Researcher: The target is a winged helix-turn-helix domain-containing protein from Caballeronia sordidicola, and the design is an 86-residue minibinder.

Target: MSPEAFDWIAAALQGEPQAYGFPGARWTSGTLEQLIERQFGVKYSRVYVRQIVLNLGLSLRLGRRLRE

Starting design: SEILTLTVGGETIRMPIGDEEQAYEAMSRVIFIILEARREAEEDEDEDEIITITFGEDTFTVRVSDEDAVFDALLELIYGIRKALQ

Structure prediction before any mutation:
């Protein structure tokens, strides 16, 4: 996945799922998969989506770049 | 600053979240501990532990073997930490 796509996802997750048309107040692995498919047209495997979650946890500085 | 509390198998770790460096360190420890617990549960069904994560007003309790619940809890934690650092 490109760095630009990753940055977009990290920024989207700072908002609420309802702003993107998903029910509920919380992001889940399922809604993350659907968000990516909707935005980028790519359906990732469950294992790959889990890797994205781990990378999001290890990249907590990405939000700073998006605010600049 | 907020405190991230992680309990696995009766052991509790408390990690302060006051800036991005502390958040990264805490999140890295949480991820490492959870992945190790999952490896143990995959090797031995009797090693399936309960994980409790507390941050801010949120508490997440999940069984290590429940992959969806574990990663959903991680997403919730990431969201909460990023919000606290804004």
């Amino acid at each position: 996945m490109s760095p630009e796509a990753f940055d977009w996802i990290a920024a989207a997750l700072q908002g609420e799922p309802q702003a993107y048309g998903f029910p509920g107040a919380r992001w889940t692995s399922g809604t993350l998969e659907q968000l990516i498919e909707r935005q980028f047209g790519v359906k990732y495997s469950r294992v790959y989506v889990r890797q994205i979650v781990l990378n999001l946890g290890l990249s907590l500085r990405l939000g700073r770049r998006l605010r600049e | 600053s907020e405190i991230l509390t992680l309990t696995v198998g009766g052991e509790t770790i408390r990690m302060p979240i006051g800036d991005e460096e502390q958040a990264y360190e805490a999140m890295s420890r949480v991820i490492f501990i959870i992945l190790e617990a999952r490896r143990e549960a995959e090797e031995d069904e009797d090693e399936d532990e309960i994980i409790t994560i507390t941050f801010g007003e949120d508490t997440f309790t999940v069984r290590v073997s429940d992959e969806d619940a574990v990663f959903d809890a991680l997403l919730e934690l990431i969201y909460g930490i990023r919000k606290a650092l804004q």

How does the binder sit?

Modeller: All structures and binding effects here are computed, not measured. The binder presents two helices. On the first, Tyr24, Met27, Ile31 and Leu35 cover target Leu54, Gly57 and Leu58. On the second, Phe71, Leu75 and Ile78 line a largely nonpolar surface that includes target Trp27, Leu32, Val53 and Leu56. Binder Glu67 and Asp68 form salt bridges to target Arg50, with Asp68 also reaching Arg46, and binder Asp72 hydrogen-bonds to target Ser29.

Researcher: Is binding preserved with I31F and I81K together?

Modeller: No, predicted binding is reduced. Binder Ile31 rests against target Leu54, Gly57 and Leu58, while Ile81 only grazes target Leu60. The variant has no reliable placement, so either the bulky ring or the new charge could be responsible.

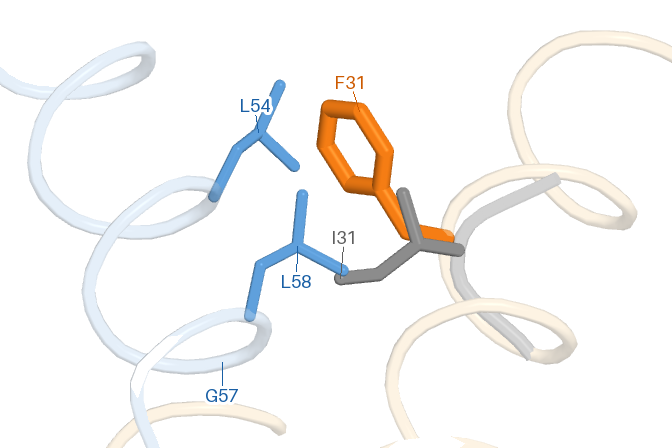
I31F, overlaid on the earlier pose near target Leu54, Gly57 and Leu58, with the old side chain gray, the new one orange and target residues blue. Here and below, any dashes link polar atoms that lie close in one sampled model; the discussion ignores those that don't recur across predictions.

Researcher: How does F71S alter recognition of the target?

Modeller: Predicted recognition is essentially unchanged. The ring's contacts with target Arg50, Val53 and Leu54 give way to a serine hydrogen bond with target Ser29. Binder Leu74 also reaches target Val53, which may compensate. The parent keeps Phe71.

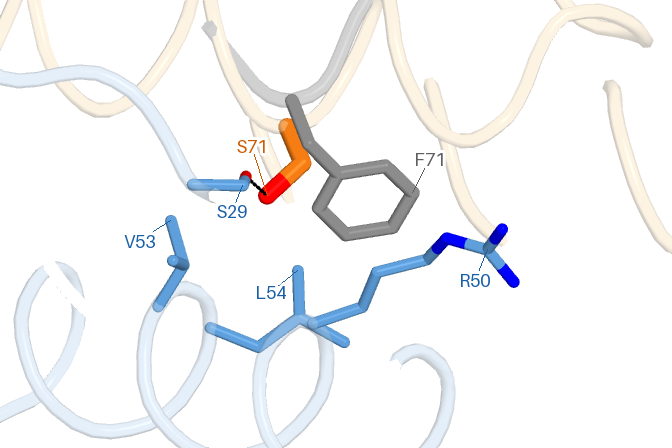
F71S beside target Ser29, Arg50, Val53 and Leu54.

Researcher: Is a variant combining Y24D and I78F worth pursuing?

Modeller: No, it is predicted to bind worse. Binder Tyr24 lies against target Leu58, and Ile78 against target Leu56 and Gly57. A charge beside leucine or a ring crowding the backbone could hurt, but the pose is too uncertain to say.

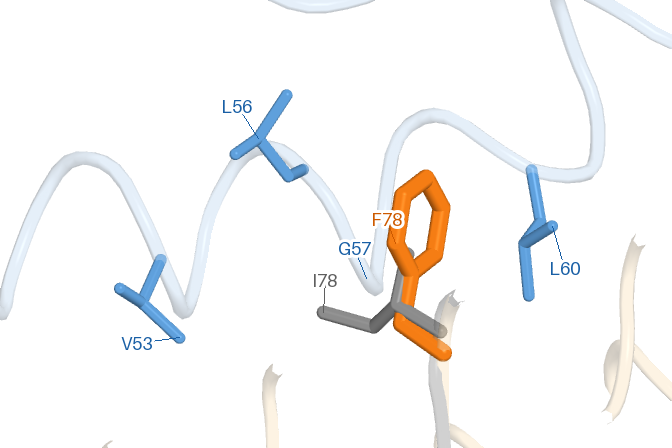
I78F with target Val53, Leu56, Gly57 and Leu60.

Researcher: Does binding survive D58S with L75F?

Modeller: Predicted binding drops, with no dependable pose. Asp58, on a binder strand, has no consistent target contact here, whereas Leu75 nestles among target Trp27, Thr28, Leu32 and Val53. Phenylalanine may fit poorly there, though the pairing leaves that unproven.

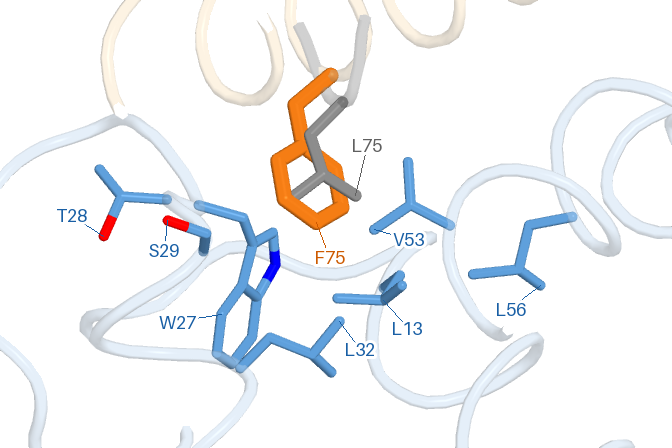
L75F among target Trp27, Thr28, Leu32 and Val53.

Researcher: What do E67L and R82M do to recognition?

Modeller: It improves in the prediction, and this variant becomes the parent. Binder Leu67 still leans on target Arg50, without the salt bridge. Arg82 hydrogen-bonds to the backbone of target Leu56 and Ser59 and touches Leu60, while Met82 instead meets target Gln14 and Leu62. Nonpolar packing may outweigh the lost polar bonds, but neither change can be credited alone.

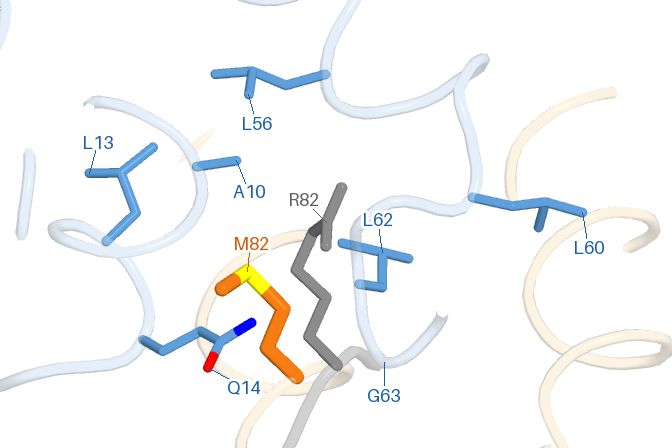
R82M near target Gln14, Leu56, Leu60 and Leu62.

Researcher: Is I33T worth pursuing?

Modeller: Not for binding, which is predicted to stay about the same. Neither side chain at this first-helix position steadily touches the target. Ile33 stays.

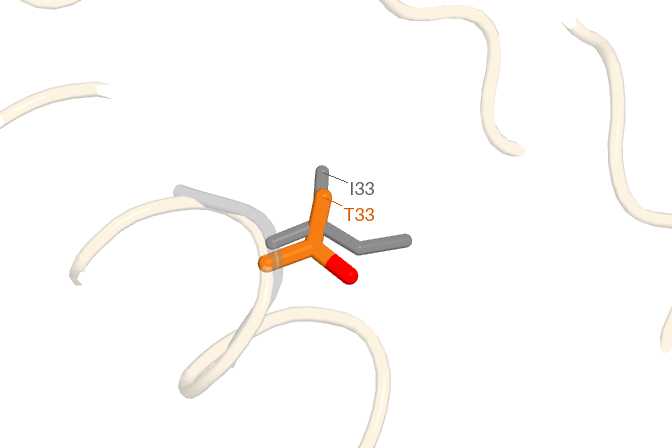
I33T, with no target residue close enough to draw.

Researcher: Is binding preserved in the L75A variant?

Modeller: No, predicted binding falls sharply, and the binder has no convincing placement. Alanine's methyl probably cannot fill the space leucine occupies among target Trp27, Thr28, Leu32 and Val53. That points to binder Leu75 as an anchor.

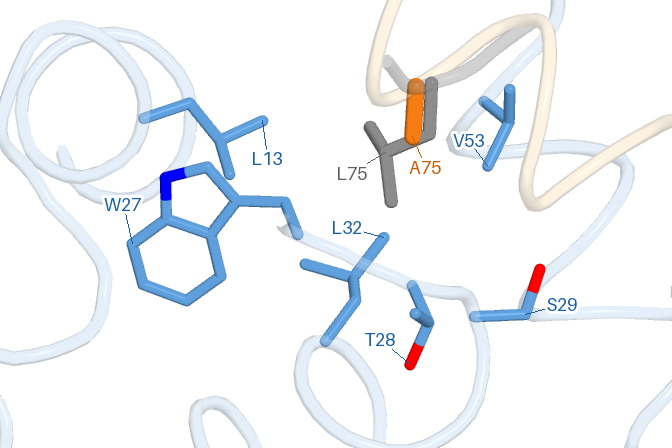
L75A, overlaid on the earlier pose near target Trp27, Thr28, Leu32 and Val53.

Researcher: How does Y24R affect recognition?

Modeller: Predicted recognition improves, so Arg24 joins the parent. Tyrosine lies on target Leu58, whereas arginine reaches target Leu60, plausibly using its long aliphatic stem. Binder Tyr79 also gains a hydrogen bond to target Glu16, and binder Gln86 one to the backbone of target Gln14, so the benefit may be partly indirect.

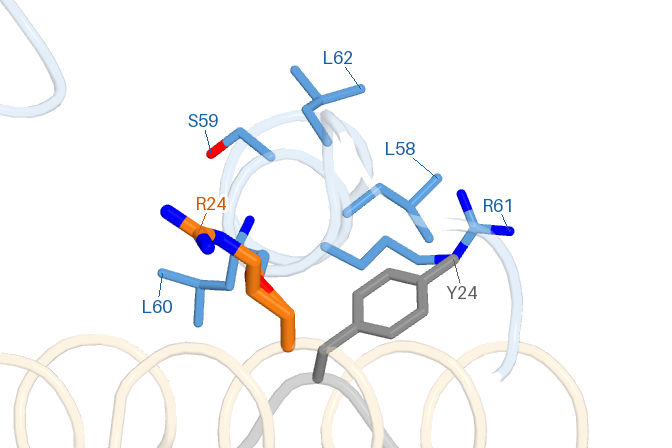
Y24R alongside target Leu58, Ser59 and Leu60.

Researcher: Is I78T worth taking forward?

Modeller: No, it is expected to bind worse. Threonine keeps isoleucine's contacts with target Leu56 and Gly57, so the local picture explains little. Elsewhere, binder Tyr79 replaces Met82 against target Leu13, and binder Gln86 loses its hydrogen bond to target Gln14.

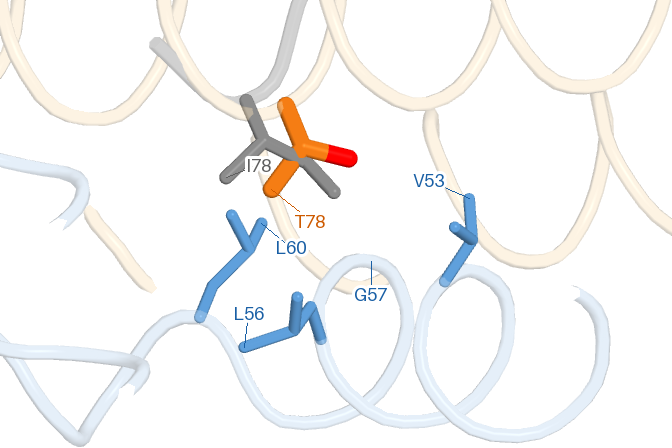
I78T beside target Val53, Leu56, Gly57 and Leu60.

Researcher: Does binding hold up with Y79I and Q86N?

Modeller: It is preserved and improved in the model, and both enter the parent. Binder Ile79 gives up tyrosine's hydrogen bond to target Glu16, keeps Trp27 and adds Leu13, a good chemical match for a nonpolar side chain. At the binder's tip, Asn86 bonds to target Gln14, whose backbone Gln86 engaged. Binder Glu76, Ile78 and Lys83 gain contacts too. This pair alone cannot show which change matters.

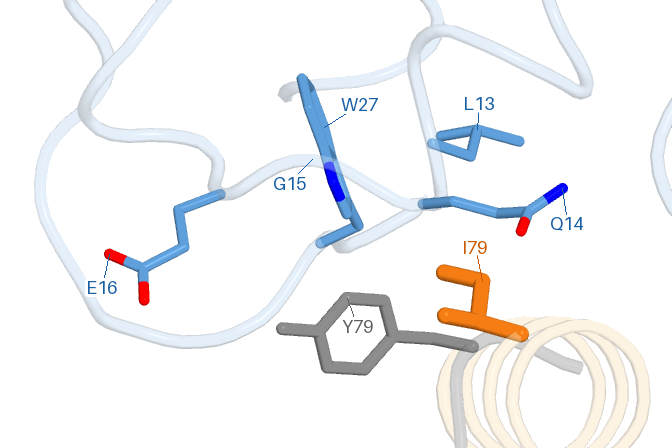
Y79I near target Leu13, Gln14, Glu16 and Trp27.

Researcher: How do D72T and I79L alter recognition?

Modeller: Predicted recognition worsens greatly. Yet binder Thr72 retains the contact with target Thr28 and the hydrogen bonds to Ser29, and Leu79 still meets target Leu13 and Trp27. The losses lie elsewhere: binder Leu75 leaves target Val53, and Lys83 and Asn86 leave target Gln14. The helix may sit less well, through either change.

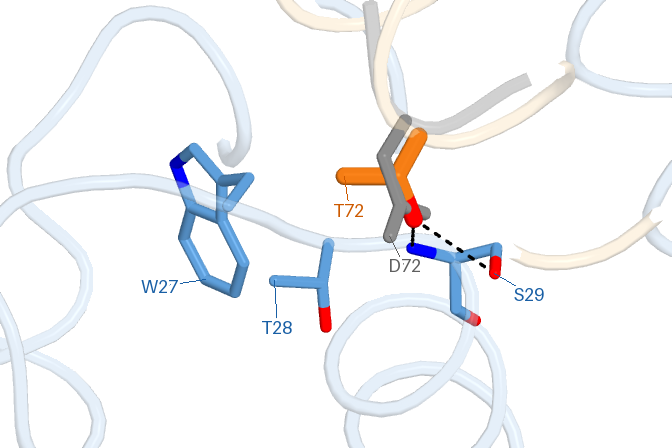
D72T next to target Trp27, Thr28 and Ser29.

Researcher: Is A23G worth pursuing?

Modeller: Yes, it is predicted to bind better, and it carries forward. Binder Ala23 has no steady contact, and glycine merely brushes target Leu60. However, binder Arg24 now reaches target Ser59, and Ile81 settles against target Leu60. Removing the methyl may allow a closer approach.

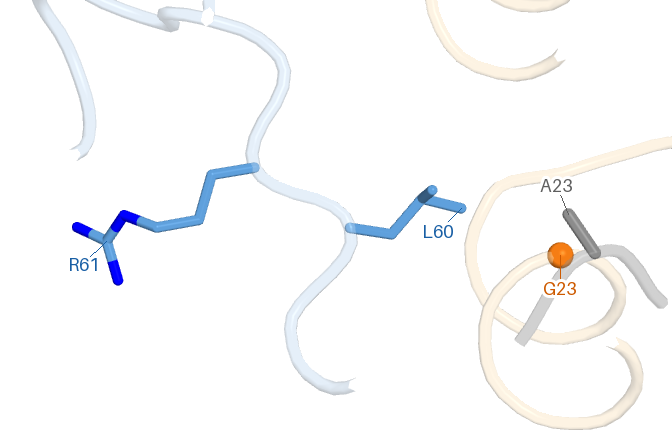
A23G near target Leu60 and Arg61.

Researcher: Is binding preserved with Q22S?

Modeller: Yes, essentially preserved in the prediction. Neither residue at this first-helix position holds onto the target. Binder Phe60 slips off target Arg26 without evident cost. The parent keeps Gln22.

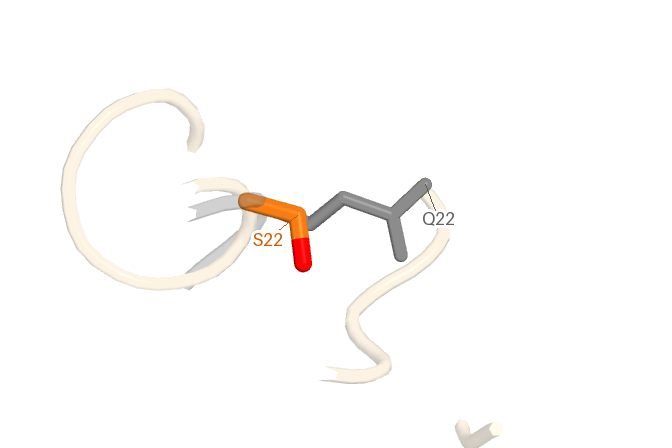
Q22S, with no target residue within drawing range.

Researcher: What does I79Y do to recognition?

Modeller: Predicted recognition becomes much worse. Tyrosine keeps target Trp27 and regains the Glu16 hydrogen bond, but loses Leu13. Binder Asp58 and Phe60 also part from target Arg26. This isolates position 79: in this parent, compact nonpolar packing seems worth more than that hydrogen bond.

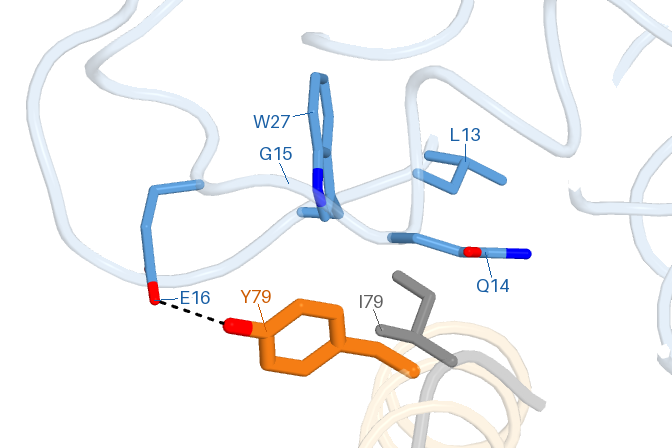
I79Y with target Leu13, Gln14, Glu16 and Trp27.

Researcher: Is I81V worth pursuing?

Modeller: Not for binding, as the prediction is about level. Valine is a carbon smaller but still reaches target Leu60, which apparently suffices. Ile81 stays.

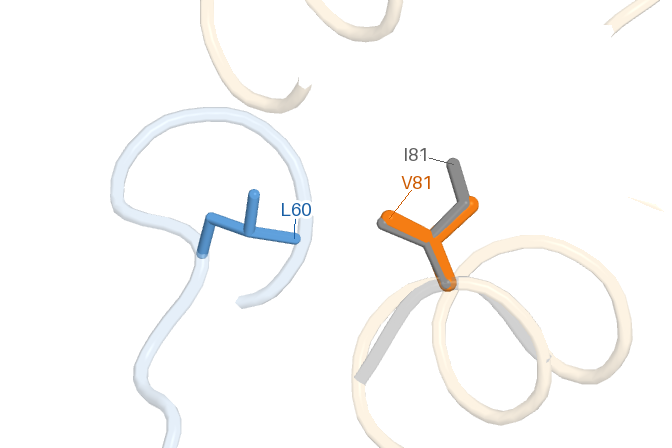
I81V beside target Leu60.

Researcher: Is binding preserved with I78T in the current parent?

Modeller: Yes, predicted binding is essentially preserved. Threonine keeps target Leu56 and Gly57 but loses Val53, and binder Met82 leaves target Ala10. The contacts don't explain why the earlier penalty disappears, though the surrounding changes may make this position more forgiving. Ile78 is retained.

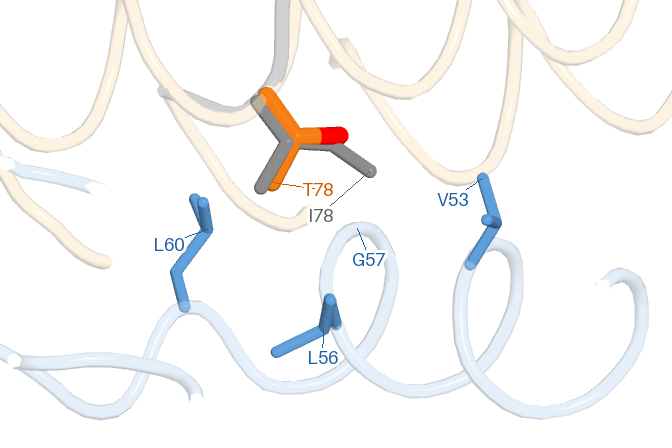
I78T near target Val53, Leu56, Gly57 and Leu60.

Researcher: Which design comes out best overall?

Modeller: The one carrying A23G, Y24R, E67L, Y79I, R82M and Q86N. It is predicted to bind far better than the starting design, with a confidently modelled interface.

Final design: SEILTLTVGGETIRMPIGDEEQGREAMSRVIFIILEARREAEEDEDEDEIITITFGEDTFTVRVSDLDAVFDALLELIIGIMKALN

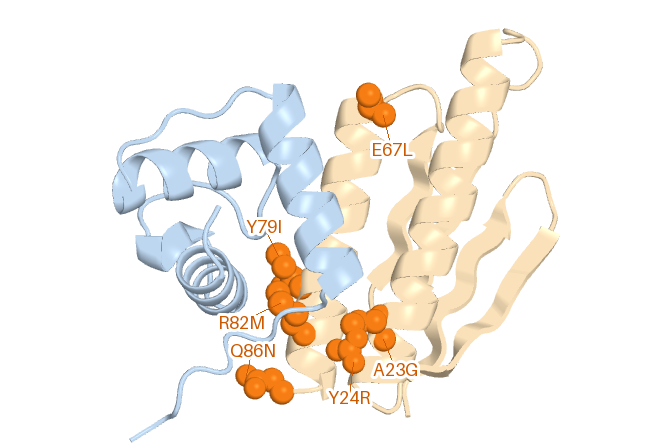
The whole final complex, with the target pale blue, the binder pale orange and side chains that differ from the start as orange spheres.

Researcher: So what does this target want from a binder?

Modeller: The predictions favor a nonpolar face on the binder's second helix. The clearest preferences are leucine at 75, against target Trp27, Leu32 and Val53, and isoleucine at 79, against target Leu13 and Trp27. On the first helix, they favor glycine at 23 and arginine at 24, near target Ser59 and Leu60. Leu67 with Met82 helps as a pair, while Asn86 arrives only alongside Ile79.

Polar contacts border that face: binder Asp68 with target Arg46 and Arg50, Asp72 with target Ser29, and Asp58 with target Arg26, though none is tested alone. Binder positions 22, 33, 71 and 81 tolerate the smaller residues tried, while 78 accepts threonine only in the later parent.

The predictions argue against alanine at 75, tyrosine at 79 and the combination of D72T with I79L. They also suggest caution with phenylalanine at 31, 75 or 78, although each of those setbacks involves a second change.